# Nanobody substitutions against an iron-molybdenum cofactor biosynthesis protein

The target is a dinitrogenase iron-molybdenum cofactor biosynthesis domain-containing protein from Thermodesulfobacteriota.

Target sequence: MKIAVPIEGEMIAEHFGHAPQFAIYTVEGDTLKKELLVPPPHEPGVIPQWLSSLGVDCILCGMLGHRAVAFFEEFGIKIVSGVPPMPADEAVAQFLAGTLRVTPRFCGGGHGHGCGGHGHRL

Starting nanobody, numbered sequentially along the chain: QVQLVETGGGLVQAGGSLRLSCAASGSISSITTLGWFRQAPGKEREFVATIIRALGKTYYADSVKGRFTISRDNGKNMVYLQMHSLKPEDTAIYYCAAERVRPGSALEIIYYWGQGTQVTVSS

Folding the sequences together gives this model.
């Protein structure tokens, strides 16, 4: 499984199209590999196509516009949007644990903040 | 197919200790977490502890934090739950759980369960 995260330094970038780098996490059994890559220019469909060519299965990101959603869906890349400002490594850890929350834990879901709460795994 | 086999359940006095073991086998390469859930009589199955295979990072329910420790044996697909300071409220069937997290429009989580092992804590 390959997970893409747009980043600024260690943190998730709020907008994938302006991120200076992407972190690509490859999860295989007991191993995790992390690669830092510089994305191509932000033009319609370019970044989603690039991530598809890398074999990316999903993207973890903050905000995502409707046009970008359509491109990711076309390339079969799953979307986890509304991730709050946090370190990318921590977001991936919570995703793998199935505890990553975008609304109940940080208040206001699609507005960037949700209230605390339990995932279905707690 | 994933198979999970628990051992180590039994009867223990309050304040006592037990160690549960779980052996995972089958198609485990895609499993993201190994962990423990429990179900007390008349209650819903509840989360106890989990460990992320690729990271070794652990998470605990608040009710067991500081008393229970989850660990795993690298390369042997074994997960353990060391339980200390056991209380009558810890009485339950304990299930080993394996999880595969798949990306989707929402998180797609597939659970695999063991048969469970009874833990009984007498007062």
């Amino acid at each position: 499984m390959k997970i893409a995260v747009p980043i600024e330094g260690e943190m998730i970038a709020e907008h994938f199209g302006h991120a200076p780098q992407f972190a690509i996490y490859t999860v295989e059994g007991d191993t995790l590999k992390k690669e830092l890559l510089v994305p191509p220019p932000h033009e319609p469909g370019v970044i989603p196509q690039w991530l598809s060519s890398l074999g990316v299965d999903c993207i973890l990101c903050g905000m995502l516009g409707h046009r970008a959603v359509a491109f990711f869906e076309e390339f079969g890349i799953k979307i986890v949007s509304g991730v709050p400002p946090m370190p990318a490594d921590e977001a991936v850890a919570q995703f793998l644990a199935g505890t990553l929350r975008v609304t109940p834990r940080f208040c206001g879901g699609g507005h960037g903040h949700g209230c605390g709460g339990h995932g279905h795994r707690l | 197919q994933v198979q999970l086999v628990e051992t180590g359940g039994g009867l223990v006095q309050a304040g006592g200790s037990l160690r549960l073991s779980c052996a995972a086998s089958g198609s485990i390469s895609s499993i993201t977490t190994l962990g423990w859930f429990r179900q007390a009589p008349g209650k819903e199955r509840e989360f106890v502890a989990t460990i992320i295979r690729a990271l070794g990072k652990t998470y605990y329910a608040d009710s067991v934090k500081g008393r229970f420790t989850i660990s795993r044996d690298n390369g042997k697909n074994m997960v353990y739950l060391q339980m200390h300071s056991l209380k009558p409220e810890d009485t339950a069937i304990y299930y080993c759980a394996a999880e595969r997290v798949r990306p989707g429009s929402a998180l797609e989580i597939i659970y695999y369960w063991g048969q469970g092992t009874q833990v009984t804590v007498s007062s």

All structures and binding effects here come from computation, not from measurement.

## Positions in CDR2 and CDR3

The starting nanobody, our first reference, has no reliable placement on the target, so its CDR2 residues I52 and A54 have no known partners. How does I52F+A54P alter the interaction? The predicted interaction is diminished. This mutant also lacks a reliable placement, so contacts cannot explain the decline.

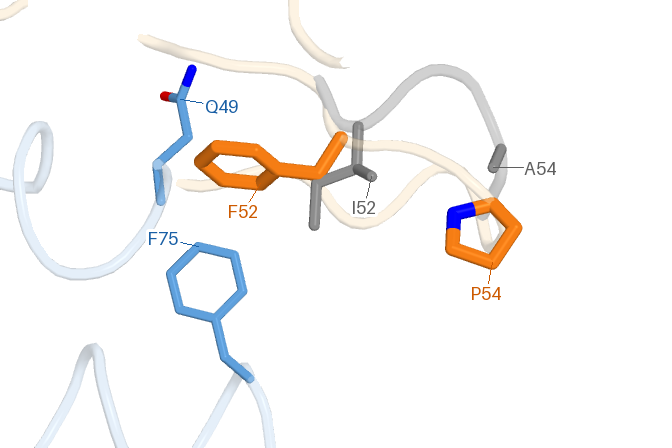
I52F+A54P with target Q49 and F75, the old binder laid onto the new pose; in close-ups, old side chains are gray, new ones orange and target residues blue. These views use one predicted model apiece and draw its polar contacts as dashes; the discussion ignores those that don't recur across predictions.

Binder E99 and G104, in CDR3, likewise have no known partners. How does E99L+G104S change affinity for the target? It is predicted to raise it, and this mutant becomes the reference. L99 brushes target A97, while S104 grazes target I79 and V80. Trading a charge for leucine may suit this nonpolar spot, though such light contacts explain little.

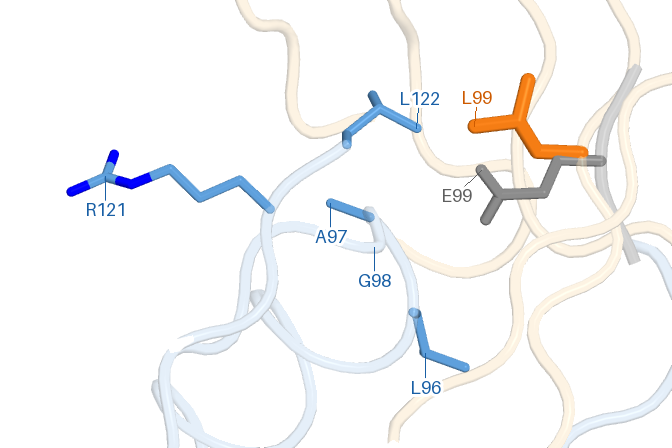
E99L with target L96, A97, G98, R121 and L122.

Binder I52 now rests against A93, L96 and A97 on a target helix, while Y111 makes no lasting contact. Which binds more tightly, I52N+Y111F or the reference? The reference does, by a wide predicted margin. The mutant has no dependable pose. Asparagine's polar amide may be a poor match for these hydrophobic side chains, although Y111F could also contribute.

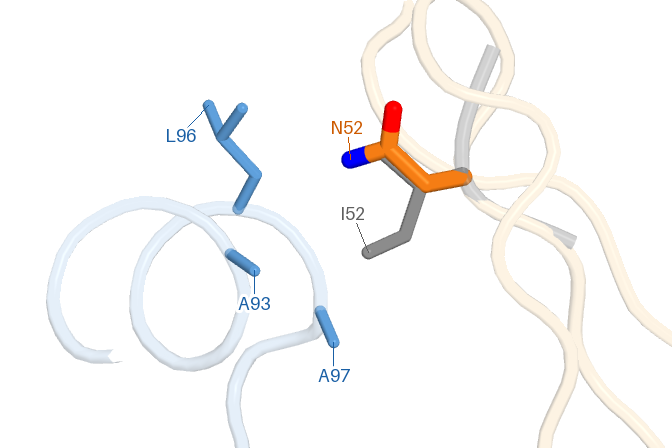
I52N with target A93, L96 and A97, the mutant laid onto the earlier design's pose.

In CDR2, L55 lies against target L32 and A93, and Y59 against target A97. Is binding worse or better with L55Q+Y59F? Much worse, according to the prediction, and no convincing pose remains. Glutamine brings polarity to a hydrophobic contact, and phenylalanine lacks tyrosine's hydroxyl; either change could be responsible.

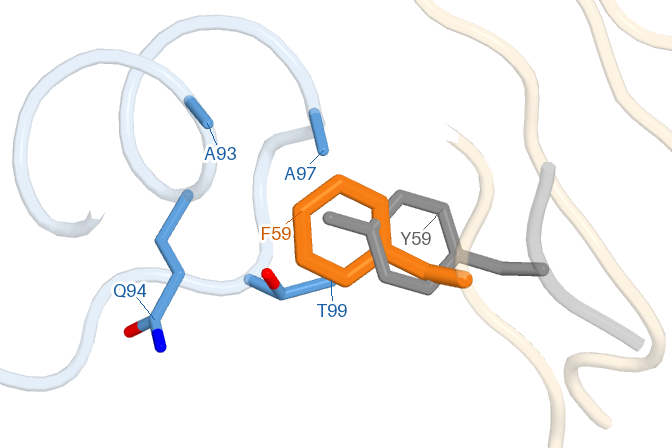
Y59F with target A93, Q94, A97 and T99.

## CDR1 and the other binding loops

Binder T32, in CDR1, touches target L96 and hydrogen-bonds to its backbone, while binder P103 sits against target C58, K78 and F95. Does T32Y+P103W hold on more tightly? Seemingly not; its modelled grip loosens greatly, and its placement becomes uncertain. Tyrosine probably cannot put its hydroxyl where the short threonine does, and tryptophan's effect cannot be separated from that.

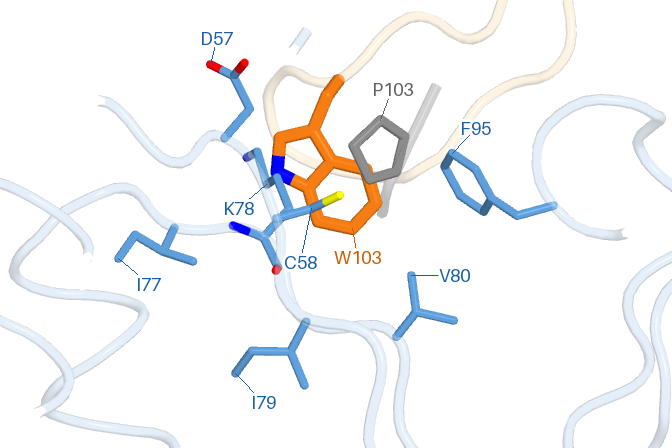
P103W with target D57, C58, K78 and F95, the mutant laid onto the earlier design's pose.

Binder R53 leans on target G29 and forms a salt bridge with target D30, whereas A106 has no steady partner. Does R53L+A106T affect binding? It seems to: predicted binding weakens sharply, with no trustworthy pose. Leucine cannot pair with aspartate's negative charge, making the lost salt bridge a plausible cause.

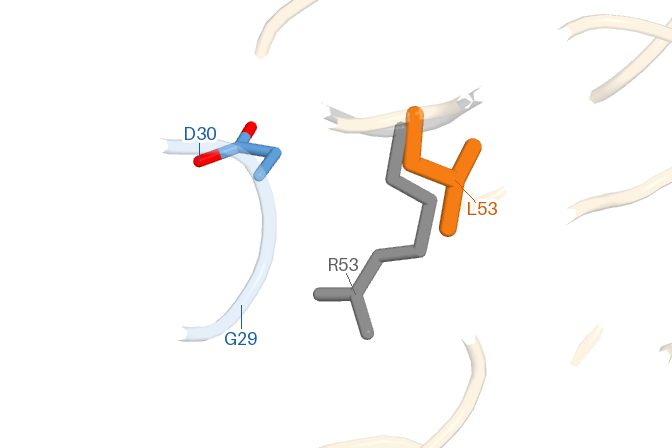
R53L with target G29 and D30.

Binder T33 hydrogen-bonds to the backbone of target L96, and binder V101 touches target F95. How does T33S+V101I alter the interaction? The computed interaction is greatly enhanced, and this mutant becomes the reference. S33 keeps the hydrogen bond, while the longer I101 reaches target M1 as well as F95. Binder Y59 gains a hydrogen bond to target E90 and contact with Q94, and binder P103 leaves target C58, K78 and F95 for D57. Together, the substitutions may let the loops settle more snugly around the helix.

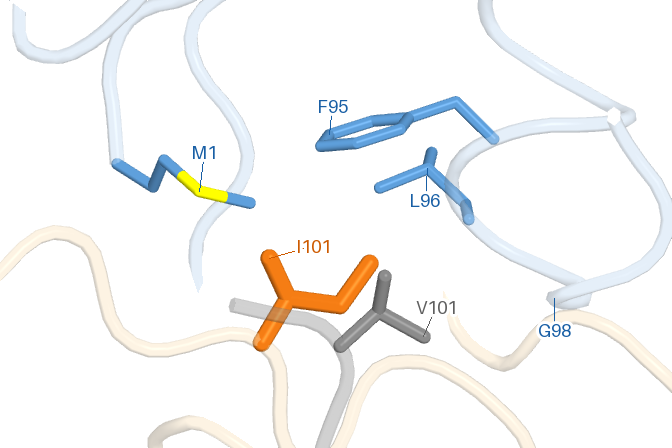
V101I with target M1, F95, L96 and G98.

Binder S29 only skims target G29, while binder A54 nestles against target T31 and L32. How does S29Q+A54N change affinity? It is expected to lower it substantially. The mutant cannot be placed reliably. Both side chains grow, and asparagine may fit poorly where a lone methyl group lies close to the target strand.

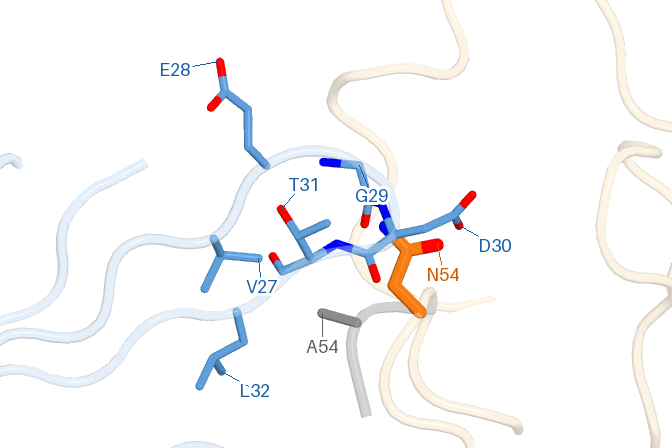
A54N with target residues V27 through L32, the mutant laid onto the earlier design's pose.

## CDR2 and the middle of CDR3

Binder I52 still covers target A93, L96 and A97, and P103 touches target M1 and D57. Which binds more tightly, I52G+P103Y or the reference? The reference, which is predicted to be far stronger. The mutant adopts a different pose, with G52 making no lasting contact and Y103 lying against target P87, D89 and E90. Removing the side chain at 52 plausibly takes away a hydrophobic anchor, so this says little about tyrosine in the earlier pose.

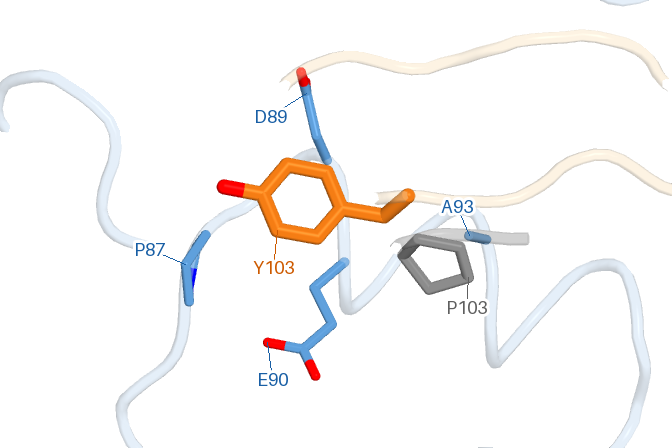
P103Y with target P87, D89, E90 and A93, the old binder laid onto the new pose.

Binder R53 retains its contact with target G29 and its salt bridge to D30, and the backbone of S104 hydrogen-bonds to target K78. Is binding worse or better with R53Y+S104L? Far worse in the model, which finds no dependable pose. Tyrosine, like leucine before it, offers D30 no positive charge, and a bulkier residue at 104 might also disturb CDR3.

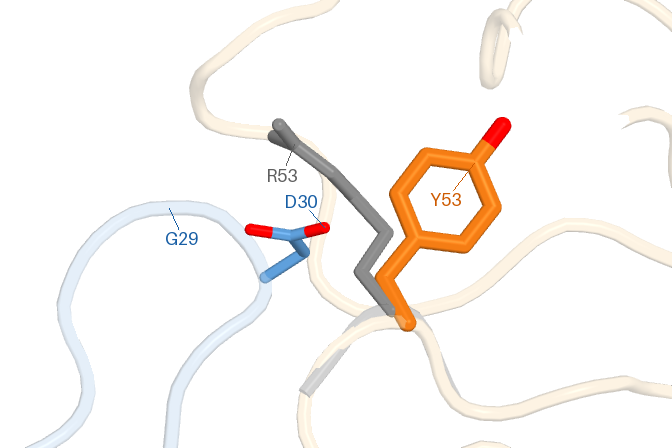
R53Y with target G29 and D30.

Binder K57 forms a salt bridge with target E90, and I101 contacts target M1 and F95. Does K57Y+I101V hold on more tightly? Seemingly not; its predicted grip slackens markedly, and the pose becomes unreliable. The mutant gives up a charge pair and shortens a hydrophobic side chain, and both losses could matter.

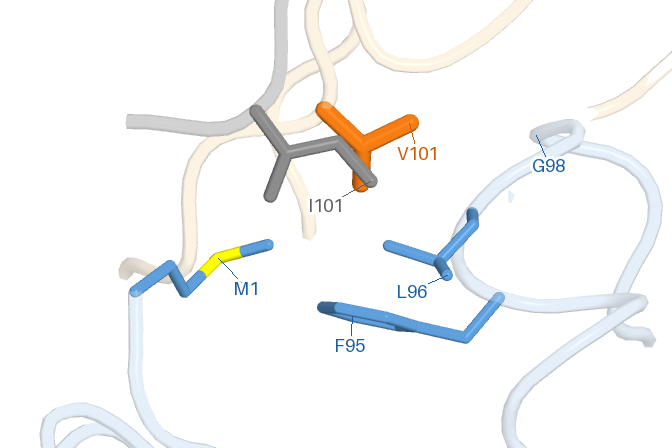
I101V with target M1, F95, L96 and G98.

Binder A54 sits against target T31 and L32, and S104 keeps its backbone hydrogen bond to target K78. Does A54V+S104T affect binding? It seems to: modelled binding weakens. V54 adds contact with target D30, but T104 merely brushes K78. Binder L55 also loses target A93, and L107 loses target F95. The branched side chains may nudge both loops out of position.

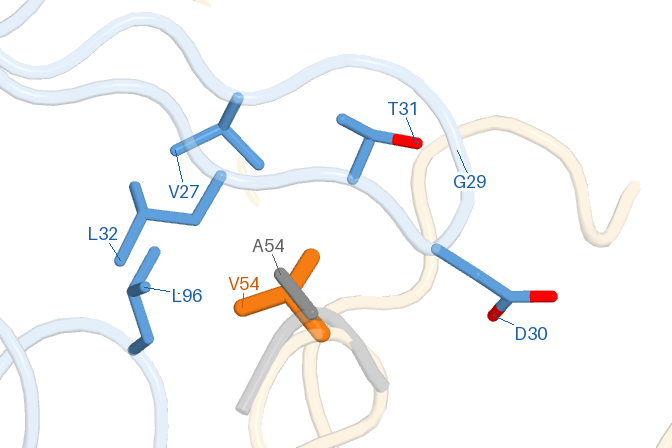
A54V with target V27, G29, D30, T31, L32 and L96.

In the reference, I52 meets target A93, L96 and A97, and P103 meets target M1 and D57. How does I52V+P103F alter the interaction? The predicted interaction is enhanced, and this mutant becomes the reference. V52 gives up A93 but keeps L96 and A97, while F103 spans target M1, D57, C58 and K78. Binder Y59 adds packing against target E90 and a hydrogen bond to the Q94 backbone, though I101 loses target M1 and S105 loses a backbone hydrogen bond to K78. Valine probably preserves the hydrophobic anchor while the ring covers more surface, but neither is tested alone.

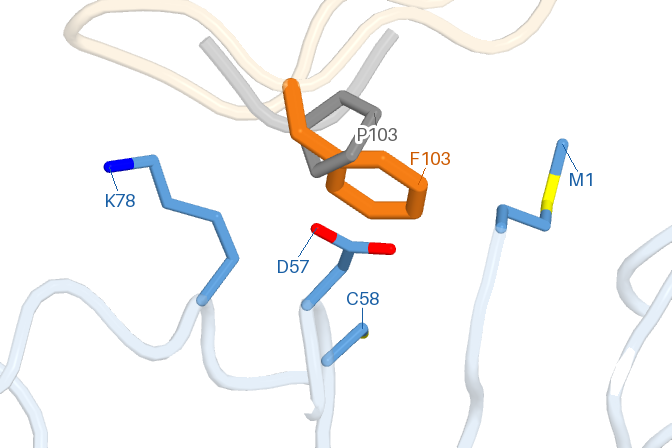
P103F with target M1, D57, C58 and K78.

Binder S105 and A106 each make only glancing contact with target K78. How does S105G+A106E change affinity? It is predicted to leave it about the same, so the reference stays. G105 gains a backbone hydrogen bond to K78 as S104 loses its own, and E106 only skims that lysine, forming no salt bridge. Binder T50 also loses target A97, and L107 loses F95. Gains and losses may roughly cancel.

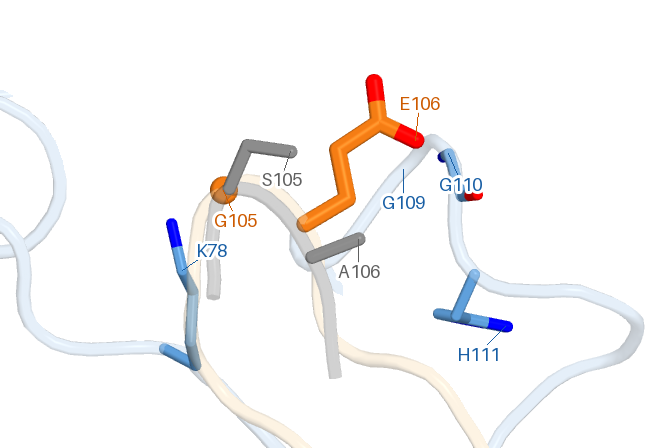
S105G+A106E with target K78, G109, G110 and H111.

Binder A54 now touches target T31, and L99 rests on target A97. Which binds more tightly, A54N+L99S or the reference? The reference, by a large computed margin. The pose shifts: N54 lies against target F95, L96 and G98 and hydrogen-bonds to the F95 and L96 backbones, while S99 has no steady partner. Binder S33 loses its hydrogen bond to target L96, T50 leaves A97 and R53 leaves G29. The new bonds apparently cannot make up for the disrupted fit.

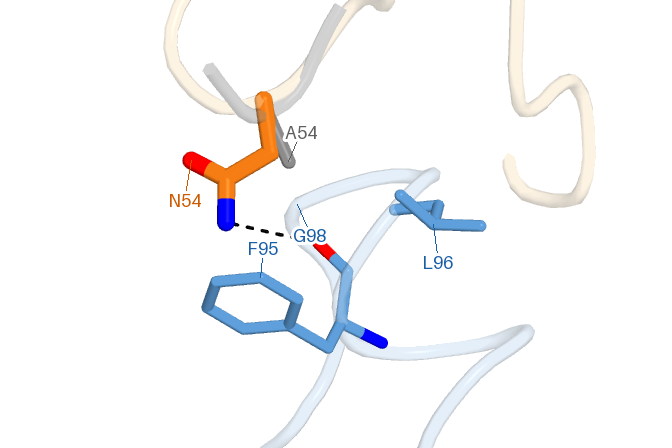
A54N with target F95, L96 and G98, the old binder laid onto the new pose.

## What this target wants

The best design carries T33S+I52V+E99L+V101I+P103F+G104S. It has a confidently modelled interface and is predicted to bind far better than the starting nanobody.

Final sequence: QVQLVETGGGLVQAGGSLRLSCAASGSISSITSLGWFRQAPGKEREFVATIVRALGKTYYADSVKGRFTISRDNGKNMVYLQMHSLKPEDTAIYYCAALRIRFSSALEIIYYWGQGTQVTVSS

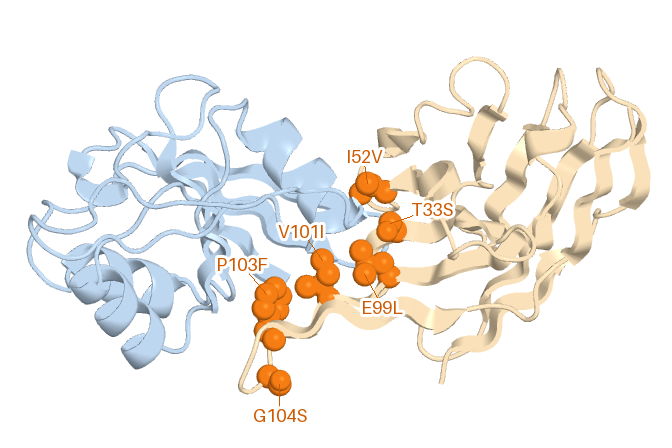
The final complex, with the target pale blue, the binder pale orange and side chains that differ from the start as orange spheres.

Because substitutions come in pairs, preferences at single positions remain inferences. The predictions favor hydrophobic cover for the target helix around A93 to A97, supplied by binder V52, L55, L99, I101 and L107. They also favor small hydroxyl side chains at binder 32 and 33, bonding to the target L96 backbone, and tyrosine at 59, which both packs along the helix and hydrogen-bonds to target E90 and Q94.

Around this core, the favored design pairs positive charges with the target's acids: binder R53 and framework R72 with D30, and K57 with E90. In CDR3, phenylalanine at 103 covers the patch around target M1 and C58, while a small residue at 104 accompanies a backbone hydrogen bond to target K78. Binder 105 and 106 appear more tolerant.

The predictions argue against polar replacements at binder 52, 55 and 99, glycine at 52, a large ring at 32, loss of charge at 53 or 57, and anything larger than alanine at 54 or serine at 104. Aromatics at 103 need care too: mutants carrying tryptophan or tyrosine there fare badly, though their accompanying substitutions may be to blame.